Editing an antibody Fv against a DUF1161 protein

The target is a DUF1161 domain-containing protein from Pseudomonadota.

Target sequence: MKKVLFAAGLMALAGSTFAAAKDCETLKSEIDAKIQAKGASSYTLEIVDKGSVTDRQVVGTCDGGTKEIVYQRN

Starting heavy (HC) and light (LC) chains, each numbered sequentially: VH: QVQLVQSGAEVKKPGASVKVSCKASGYTFTSYAINWVRQAPGQGLEWMGLIIPNNGKTNYAQKLQGRVTMTTDTSTSTAYMELRSLRSDDTAVYYCARQGSDPTFDYWGQGTLVTVSS VL: DIQMTQSPSSLSASVGDRVTITCKASQNLIIGPGWYQQKPGKAPKRLIYSADNLASGVPSRFSGSGSGTEFTLTISNLQPEDFATYYCQQGGSNSSTFGQGTKLEIK

Predicted complex (target, then binder):
């Protein structure tokens, strides 16, 4: 939807600076691909509310910082 | 283009408080967390905490719990960090920084020198 | 928390050199650290995120690598503008932590 970049088209920019922060499902897929490219085979990624899980490593933040993606080795 | 512009330098006495502002422009303020990082003279970077403008939630470094308050005003796209009960070892440059989708900081304010001296 | 230990604390190099700065995490990092450049009187600037992704606008002579607990920043073909202090940083725990910094000076 390119919508009127000419009407609201004072949108800046390349680099997507004015886009909303990345949604969690997109980010999870990117992180999953990165971890698999390193040869990992048995893990789970979970989208959680920020700070709701303290015993796993955070690998990404999304939805304006309100959510995060946590890693668990299976 | 993304900019974070901070308030000017401050000189304080021990026991006082300081409140540093960080005005954001060039992006949707409520879509990114704002982190605060300080640097004492000649020292490294120390994370102080973050605030999520979307919902106002904060997470503070344990060392600073009870002394720091971070807030935002979404109508002016401004983040604030207040540090209370100042001590001489709080003398530092204070930075605000925007957090991207990975847990790193993609844009930084210019820094605010806070000097605490008797 | 996850502690980050940088080495060396300082190094001297000449224009055109290749230099390597190392950062060791106290536990495995799943995604890996960020790397930042800081010049005197200026805010840090992000160079690398997630161990090995080059940030937008950063010259390709900067690269990151490593996994697990050991990570490196490499600067190839060192330029006059690269003399600065470099920091690694992790954000995978509840708080973020930075390495102690590495000062890169011109010989």
């Amino acid at each position: 939807m390119k919508k009127v970049l000419f009407a609201a088209g004072l949108m800046a920019l390349a680099g997507s600076t004015f886009a909303a922060a990345k949604d969690c499902e997109t980010l999870k897929s990117e992180i999953d691909a990165k971890i698999q490219a390193k040869g990992a085979s048995s893990y789970t990624l979970e989208i959680v509310d920020k700070g709701s899980v303290t015993d796993r490593q955070v690998v990404g933040t999304c939805d304006g910082g309100t959510k995060e993606i946590v890693y668990q080795r299976n | 283009q993304v900019q974070l512009v901070q308030s000017g330098a401050e000189v304080k006495k021990p026991g006082a408080s300081v409140k540093v502002s960080c005005k954001a422009s060039g992006y949707t303020f409520t879509s990114y967390a704002i982190n605060w990082v300080r640097q004492a003279p000649g020292q490294g970077l120390e994370w102080m905490g973050l605030i999520i403008p979307n919902n106002g939630k904060t997470n503070y470094a344990q060392k600073l719990q009870g002394r720091v308050t971070m807030t935002t005003d979404t109508s002016t796209s401004t983040a604030y960090m207040e540090l209370r009960s100042l001590r001489s070892d709080d003398t530092a440059v204070y930075y605000c920084a925007r957090q991207g989708s990975d847990p790193t900081f993609d844009y930084w304010g210019q820094g605010t020198l806070v000097t605490v001296s008797s | 928390d996850i502690q980050m230990t940088q080495s060396p604390s300082s190094l001297s190099a000449s224009v055109g050199d290749r230099v390597t700065i190392t950062c060791k995490a106290s536990q495995n990092l799943i995604i890996g650290p960020g790397w930042y450049q800081q010049k005197p009187g200026k805010a840090p600037k992000r160079l690398i995120y997630s161990a090995d992704n080059l940030a937008s606008g950063v010259p390709s002579r900067f690269s990151g690598s490593g996994s697990g607990t050991e990570f490196t920043l490499t600067i190839s073909n060192l330029q006059p503008e690269d003399f600065a202090t470099y920091y690694c940083q992790q954000g995978g725990s509840n708080s973020s932590t930075f390495g102690q910094g590495t000062k890169l000076e011109i010989k």

All structures and changes in binding described here are a computational model's predictions, not measurements.

The first candidate is LC S93I, at a CDR-L3 serine with no steady target contact. It is predicted to diminish binding. The model cannot place the complex with confidence, so the contacts offer no explanation, and the starting Fv remains the working design.

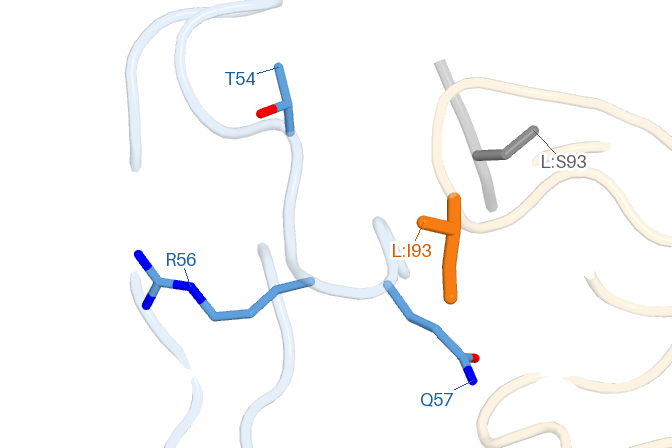
LC S93I near target T54, R56 and Q57, with the old side chain gray, the new one orange and target residues blue. The close-ups each come from a single predicted structure, whose polar contacts are dashed; some don't hold up in repeat predictions, and the text doesn't count them.

Next comes HC G26Y with LC S50T/N53M. HC G26 makes no lasting contact, while in CDR-L2 both N53 and the backbone of S50 hydrogen-bond to target K34. Predicted binding is essentially unchanged, and the edits are dropped. LC T50 adds packing and hydrogen bonding to that lysine as M53 nearly lets go, so the two may cancel. HC Y26 finds no partner.

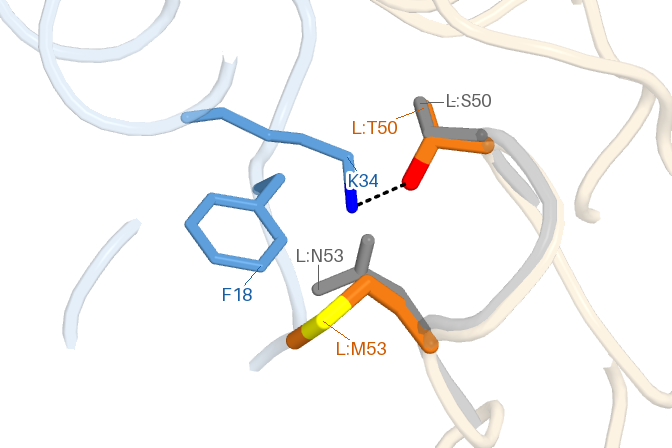
LC S50T/N53M with target F18 and K34.

HC T28A/I52R changes a noncontacting CDR-H1 threonine and a CDR-H2 isoleucine lying against target K50, G65 and T66. This candidate is expected to be a much weaker binder and is set aside. No reliable pose emerges. A long cation beside target K50 is a plausible cause, though the edits are not separated.

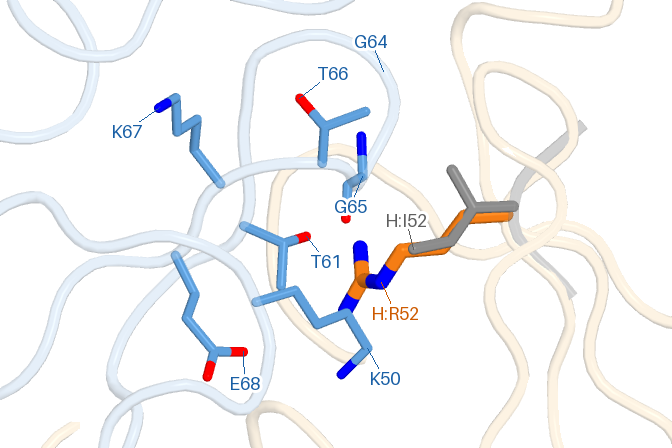
HC I52R laid onto the earlier design's pose, near target K50, G65 and T66.

HC P103N with LC G91R alters both CDR3 loops, where the proline has no steady contact and the glycine only grazes target V58. The pair is predicted to boost binding greatly and becomes the working design. HC N103 rests on target G60 and hydrogen-bonds to T61, while LC R91 forms a salt bridge with target E68. These polar pairings on the target's strands presumably outweigh the arginine's closeness to target K50 and the loss of HC G100's bond to T61. Neither edit can be credited alone.

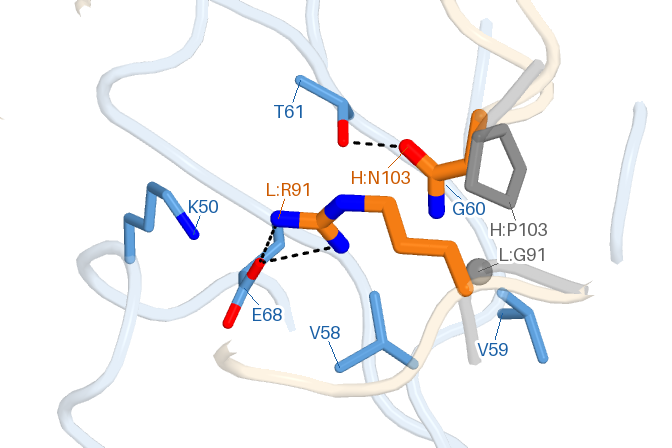
LC G91R and HC P103N with target K50, G60, T61 and E68.

HC A33P replaces a CDR-H1 alanine that just brushes target G64. By the model it is more likely to bind, and the proline is carried forward. Its ring packs against target G64 and G65, and a compact side chain probably suits a loop whose glycines leave the backbone exposed. The gain comes even though LC R91 loses its salt bridge.

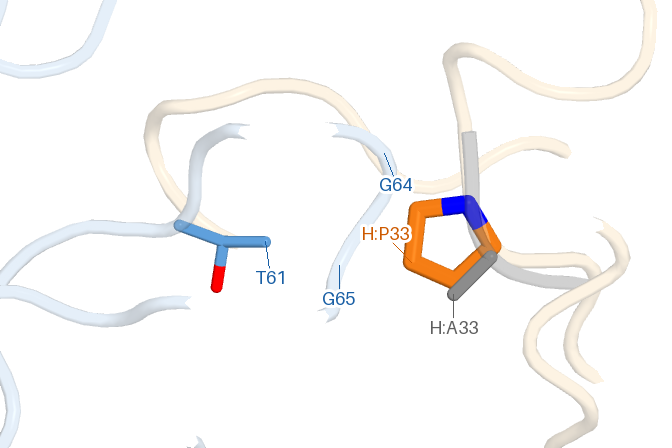
HC A33P with target T61, G64 and G65.

HC Y32F/P33K with LC N28L changes that proline, the adjacent tyrosine on target A21, and a CDR-L1 asparagine whose backbone bonds to target Q57. Predicted binding falls sharply, so the working design stays. HC F32 and LC L28 preserve the old contacts, but HC K33 brings positive charge up to target K50, and HC Q99 and N103 lose their hydrogen bonds to target T61. Repulsion and a disturbed CDR-H3 are the likely costs.

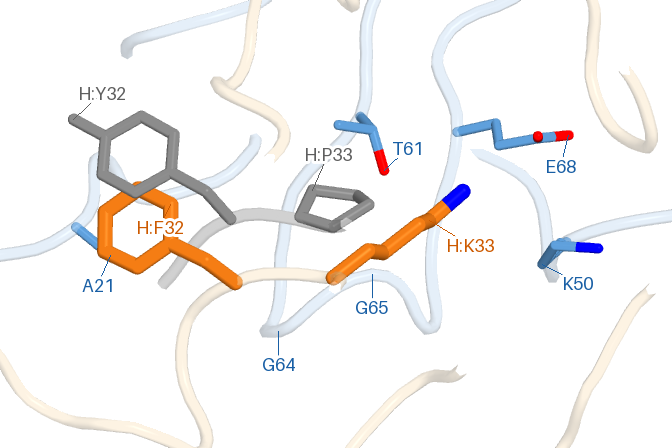
HC P33K/Y32F with target A21, K50, G64 and G65.

In HC N59D with LC S50A/D52Y, the old HC residue hydrogen-bonds to target K50, and both LC residues hold target K34, D52 through a salt bridge. The candidate is expected to be a weaker binder and is not kept. HC D59 gains a salt bridge to target K50, but LC A50 scarcely reaches K34, Y52 lies on target K38 instead, and LC N53 loses its bond. Releasing K34 seems to cost more than the new charge pair returns.

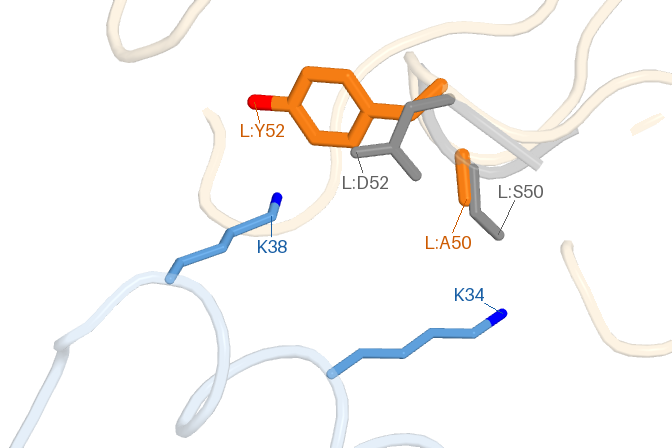
LC D52Y/S50A with target K34 and K38.

LC N28Q/I31P takes the asparagine at target Q57 and a CDR-L1 isoleucine packed on target K34, I35 and V59. The model makes it less likely to bind, and it is discarded. LC Q28 retains the backbone bond, but P31 touches only K34, suggesting that proline covers too little of the nonpolar patch between helix and strand.

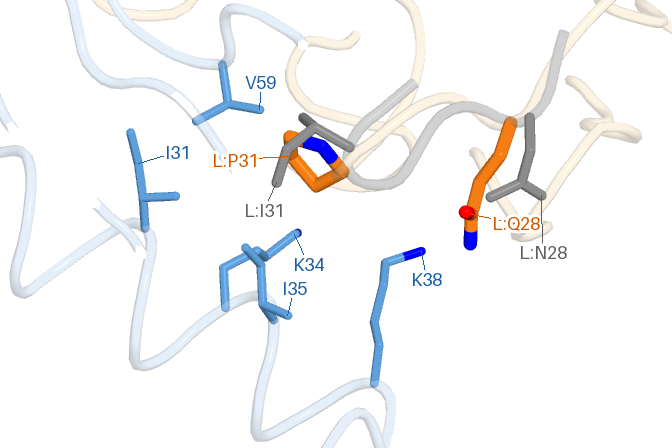
LC I31P/N28Q with target K34, I35 and V59.

HC S101A concerns a CDR-H3 serine that packs on target L27 and pairs backbone to backbone with T61. It is predicted to diminish binding and is left behind. Alanine keeps both contacts, so they do not explain the drop, though the hydroxyl may help in this partly polar site.

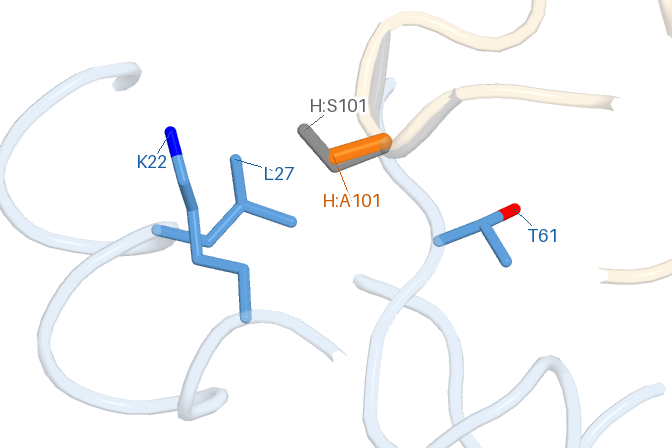
HC S101A with target K22, L27 and T61.

HC S31E/S101V with LC N53W changes the same serine, a CDR-H1 serine skimming target A21 and G64, and the asparagine bonded to target K34. A far weaker binder is expected, and none of the edits is retained. HC E31 forms a salt bridge with target K22, and V101 adds packing there while keeping the old contacts, but LC W53 hardly meets K34. Methionine gave up that bond without a net penalty, so tryptophan's bulk or a nonpolar HC 101 may matter more.

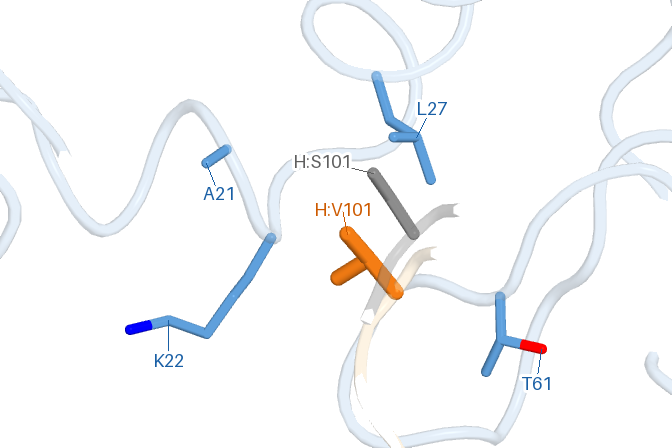
HC S101V with target A21, K22, L27 and T61.

HC P33S/Q99Y replaces the proline on target G64 and G65 and a CDR-H3 glutamine hydrogen-bonded to target T61. Predicted binding holds level, leaving the working design as it is. HC S33 largely withdraws, while Y99 packs on T61 and LC R91 regains target E68, which may compensate.

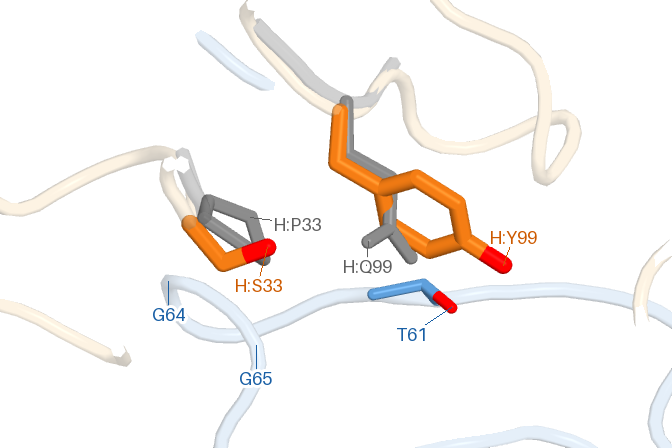
HC P33S/Q99Y with target T61, G64 and G65.

HC I52N swaps the isoleucine packed against target K50 and G65. The model finds this candidate much less likely to bind, so isoleucine stays. Asparagine hydrogen-bonds to the G65 backbone but gives up the packing, and HC P33 slips off target G64. A close nonpolar fit appears to be worth more here than a hydrogen bond.

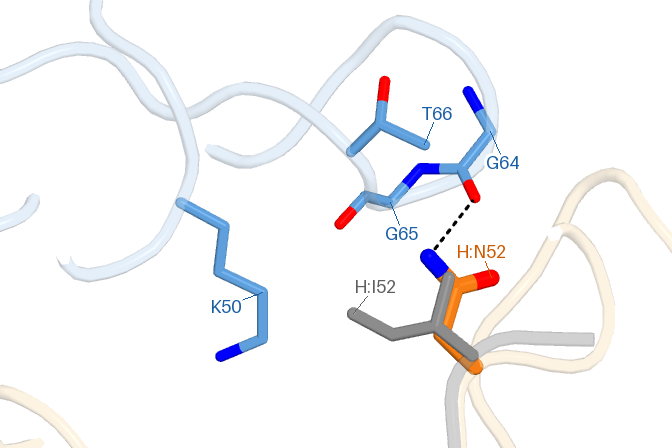
HC I52N with target K50, G64, G65 and T66.

HC N54R with LC D52R puts arginines in place of a CDR-H2 asparagine on target T66 and the aspartate paired with target K34. The combination is predicted to diminish binding and is dropped. HC R54 keeps T66 and adds a salt bridge to target D63, but LC R52 finds no partner and LC S50 also releases K34. Reversing the charge opposite the helix's lysines probably does the damage.

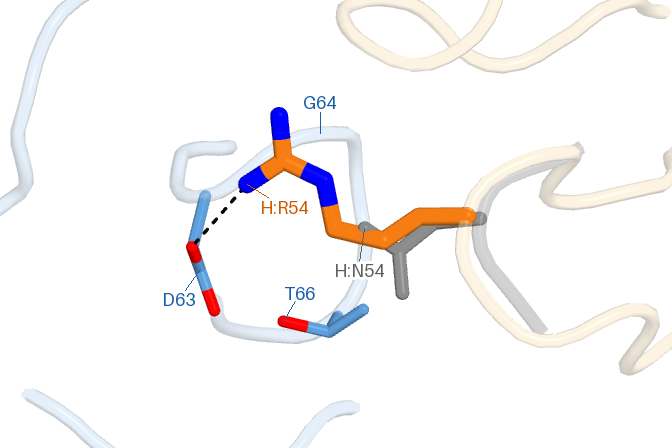
HC N54R with target D63, G64 and T66.

HC P33A with LC N53T/G92V changes the proline on the target's glycine loop, the asparagine at target K34, and a CDR-L3 glycine currently without steady contact. It is expected to bind far more weakly and is not adopted. LC T53 keeps its bond and V92 engages target Q57 and V58, but HC A33 barely reaches target G64, and LC I31 and S50 lose contacts with K34. Undoing the earlier proline gain likely explains part of the fall.

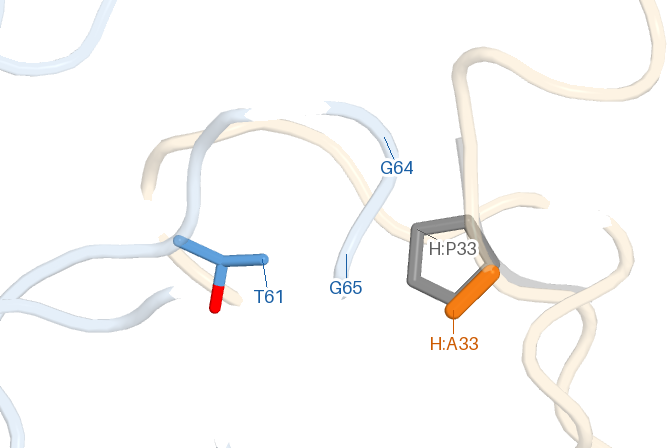
HC P33A with target T61, G64 and G65.

LC N94R replaces a CDR-L3 asparagine in glancing contact with target K50. The prediction hardly moves, and the edit is not kept. The arginine makes no steady contact, suggesting a peripheral position, although HC N59 loses its bond to target K50.

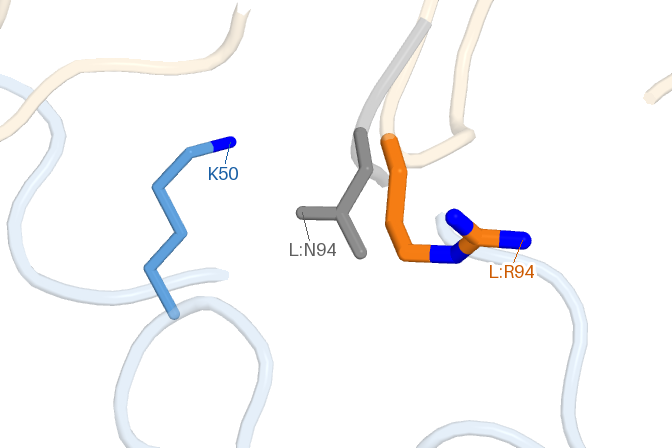
LC N94R with target K50.

HC I52Y puts an aromatic ring where isoleucine meets target K50 and G65. It is predicted to diminish binding severely and is set aside. With no trustworthy pose, crowding is only a guess, but together with the arginine and asparagine results it suggests a site that needs a medium-sized aliphatic group.

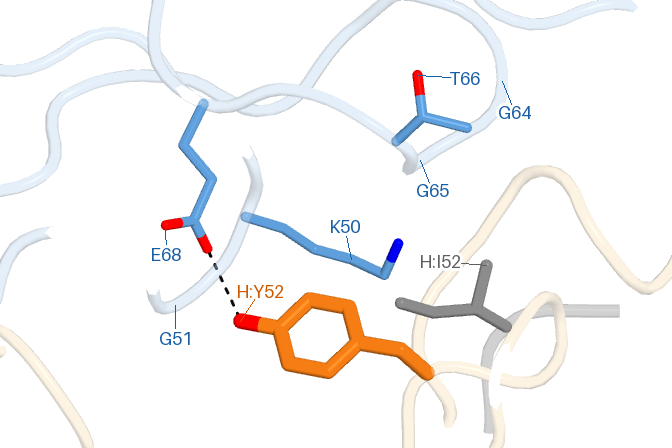
HC I52Y with target K50, G65 and T66.

HC S101N with LC I31L/S93I changes the serine on target L27 and T61, the isoleucine on target K34, I35 and V59, and the serine now grazing target K50 and V58. This candidate is expected to be a stronger binder and becomes the working design. HC N101 keeps the old contacts and adds a hydrogen bond to the T61 backbone, consistent with a polar preference there. LC L31 holds K34 and V59, I93 packs on target T54, and LC D52 and R91 gain salt bridges to target K38 and E68. Credit cannot be divided, and since LC S93I alone lowered predicted binding in the starting Fv, it either depends on context or is carried by the other edits.

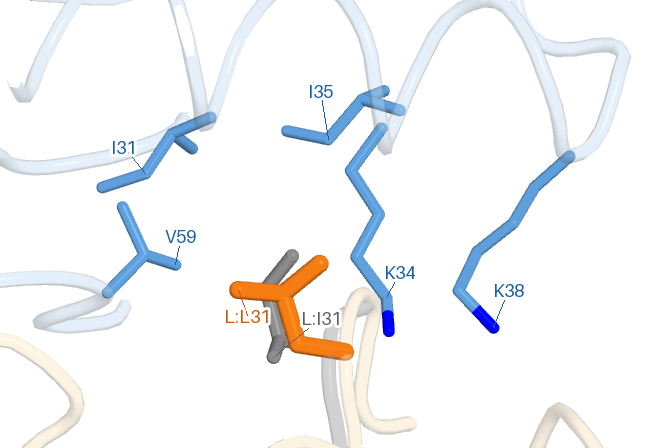
LC I31L with target K34, I35 and V59.

HC S31W with LC L31Y/R91Y replaces the serine skimming target A21 and G64, the leucine on target K34 and V59, and the arginine bonded to target T61 and E68. By the model it is less likely to bind, and it is not retained. HC W31 spreads over target A19 to A21, LC Y31 adds target I31, and LC Y91 packs on target V58 and hydrogen-bonds to K50. The extra aromatic surface apparently fails to repay the arginine's lost bonds and loosened contacts at target G64 and K34.

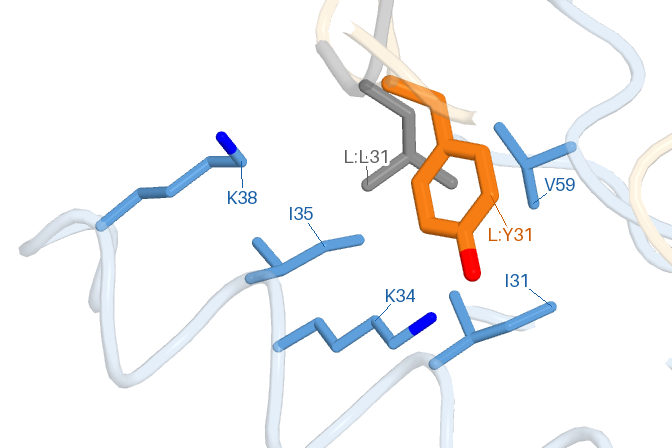
LC L31Y with target I31, K34 and V59.

The best design carries HC A33P/S101N/P103N and LC I31L/G91R/S93I, and is predicted to bind much more strongly than the starting Fv, with a confidently modelled interface.

Its sequence: VH: QVQLVQSGAEVKKPGASVKVSCKASGYTFTSYPINWVRQAPGQGLEWMGLIIPNNGKTNYAQKLQGRVTMTTDTSTSTAYMELRSLRSDDTAVYYCARQGNDNTFDYWGQGTLVTVSS VL: DIQMTQSPSSLSASVGDRVTITCKASQNLILGPGWYQQKPGKAPKRLIYSADNLASGVPSRFSGSGSGTEFTLTISNLQPEDFATYYCQQRGINSSTFGQGTKLEIK

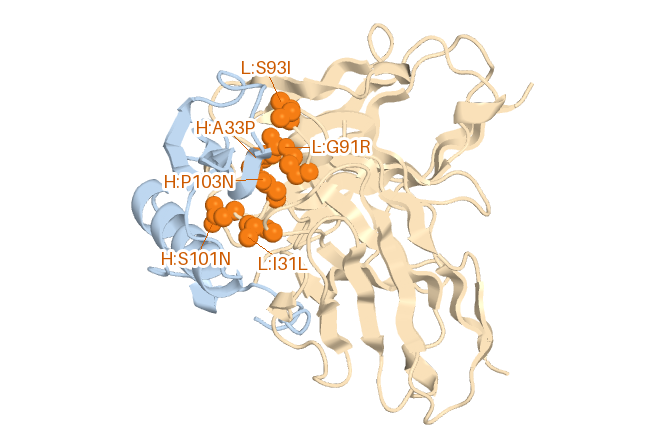
The final complex, with the target pale blue, the binder pale orange and side chains that differ from the start as orange spheres.

Against this target, the predictions favor polar side chains around target T61: asparagines at HC 101 and 103, and an arginine at LC 91 that also reaches target E68, although these all arrived in combinations. At the target's G64 and G65 loop they favor compact nonpolar packing, from proline at HC 33 and especially isoleucine at HC 52. On the helix side, they favor aliphatic residues at LC 30 and 31 over target I35, V59 and Y71, with aspartate at LC 52 and small polar neighbors facing target K34 and K38.

The predictions argue against polar or bulky replacements for HC I52, alanine or valine at HC 101, and positive charge at HC 33 or LC 52, where it faces target lysines. New salt bridges or aromatic contacts at the rim bring no predicted gain in candidates that also loosen the hold on target T61, K34 or the glycine loop.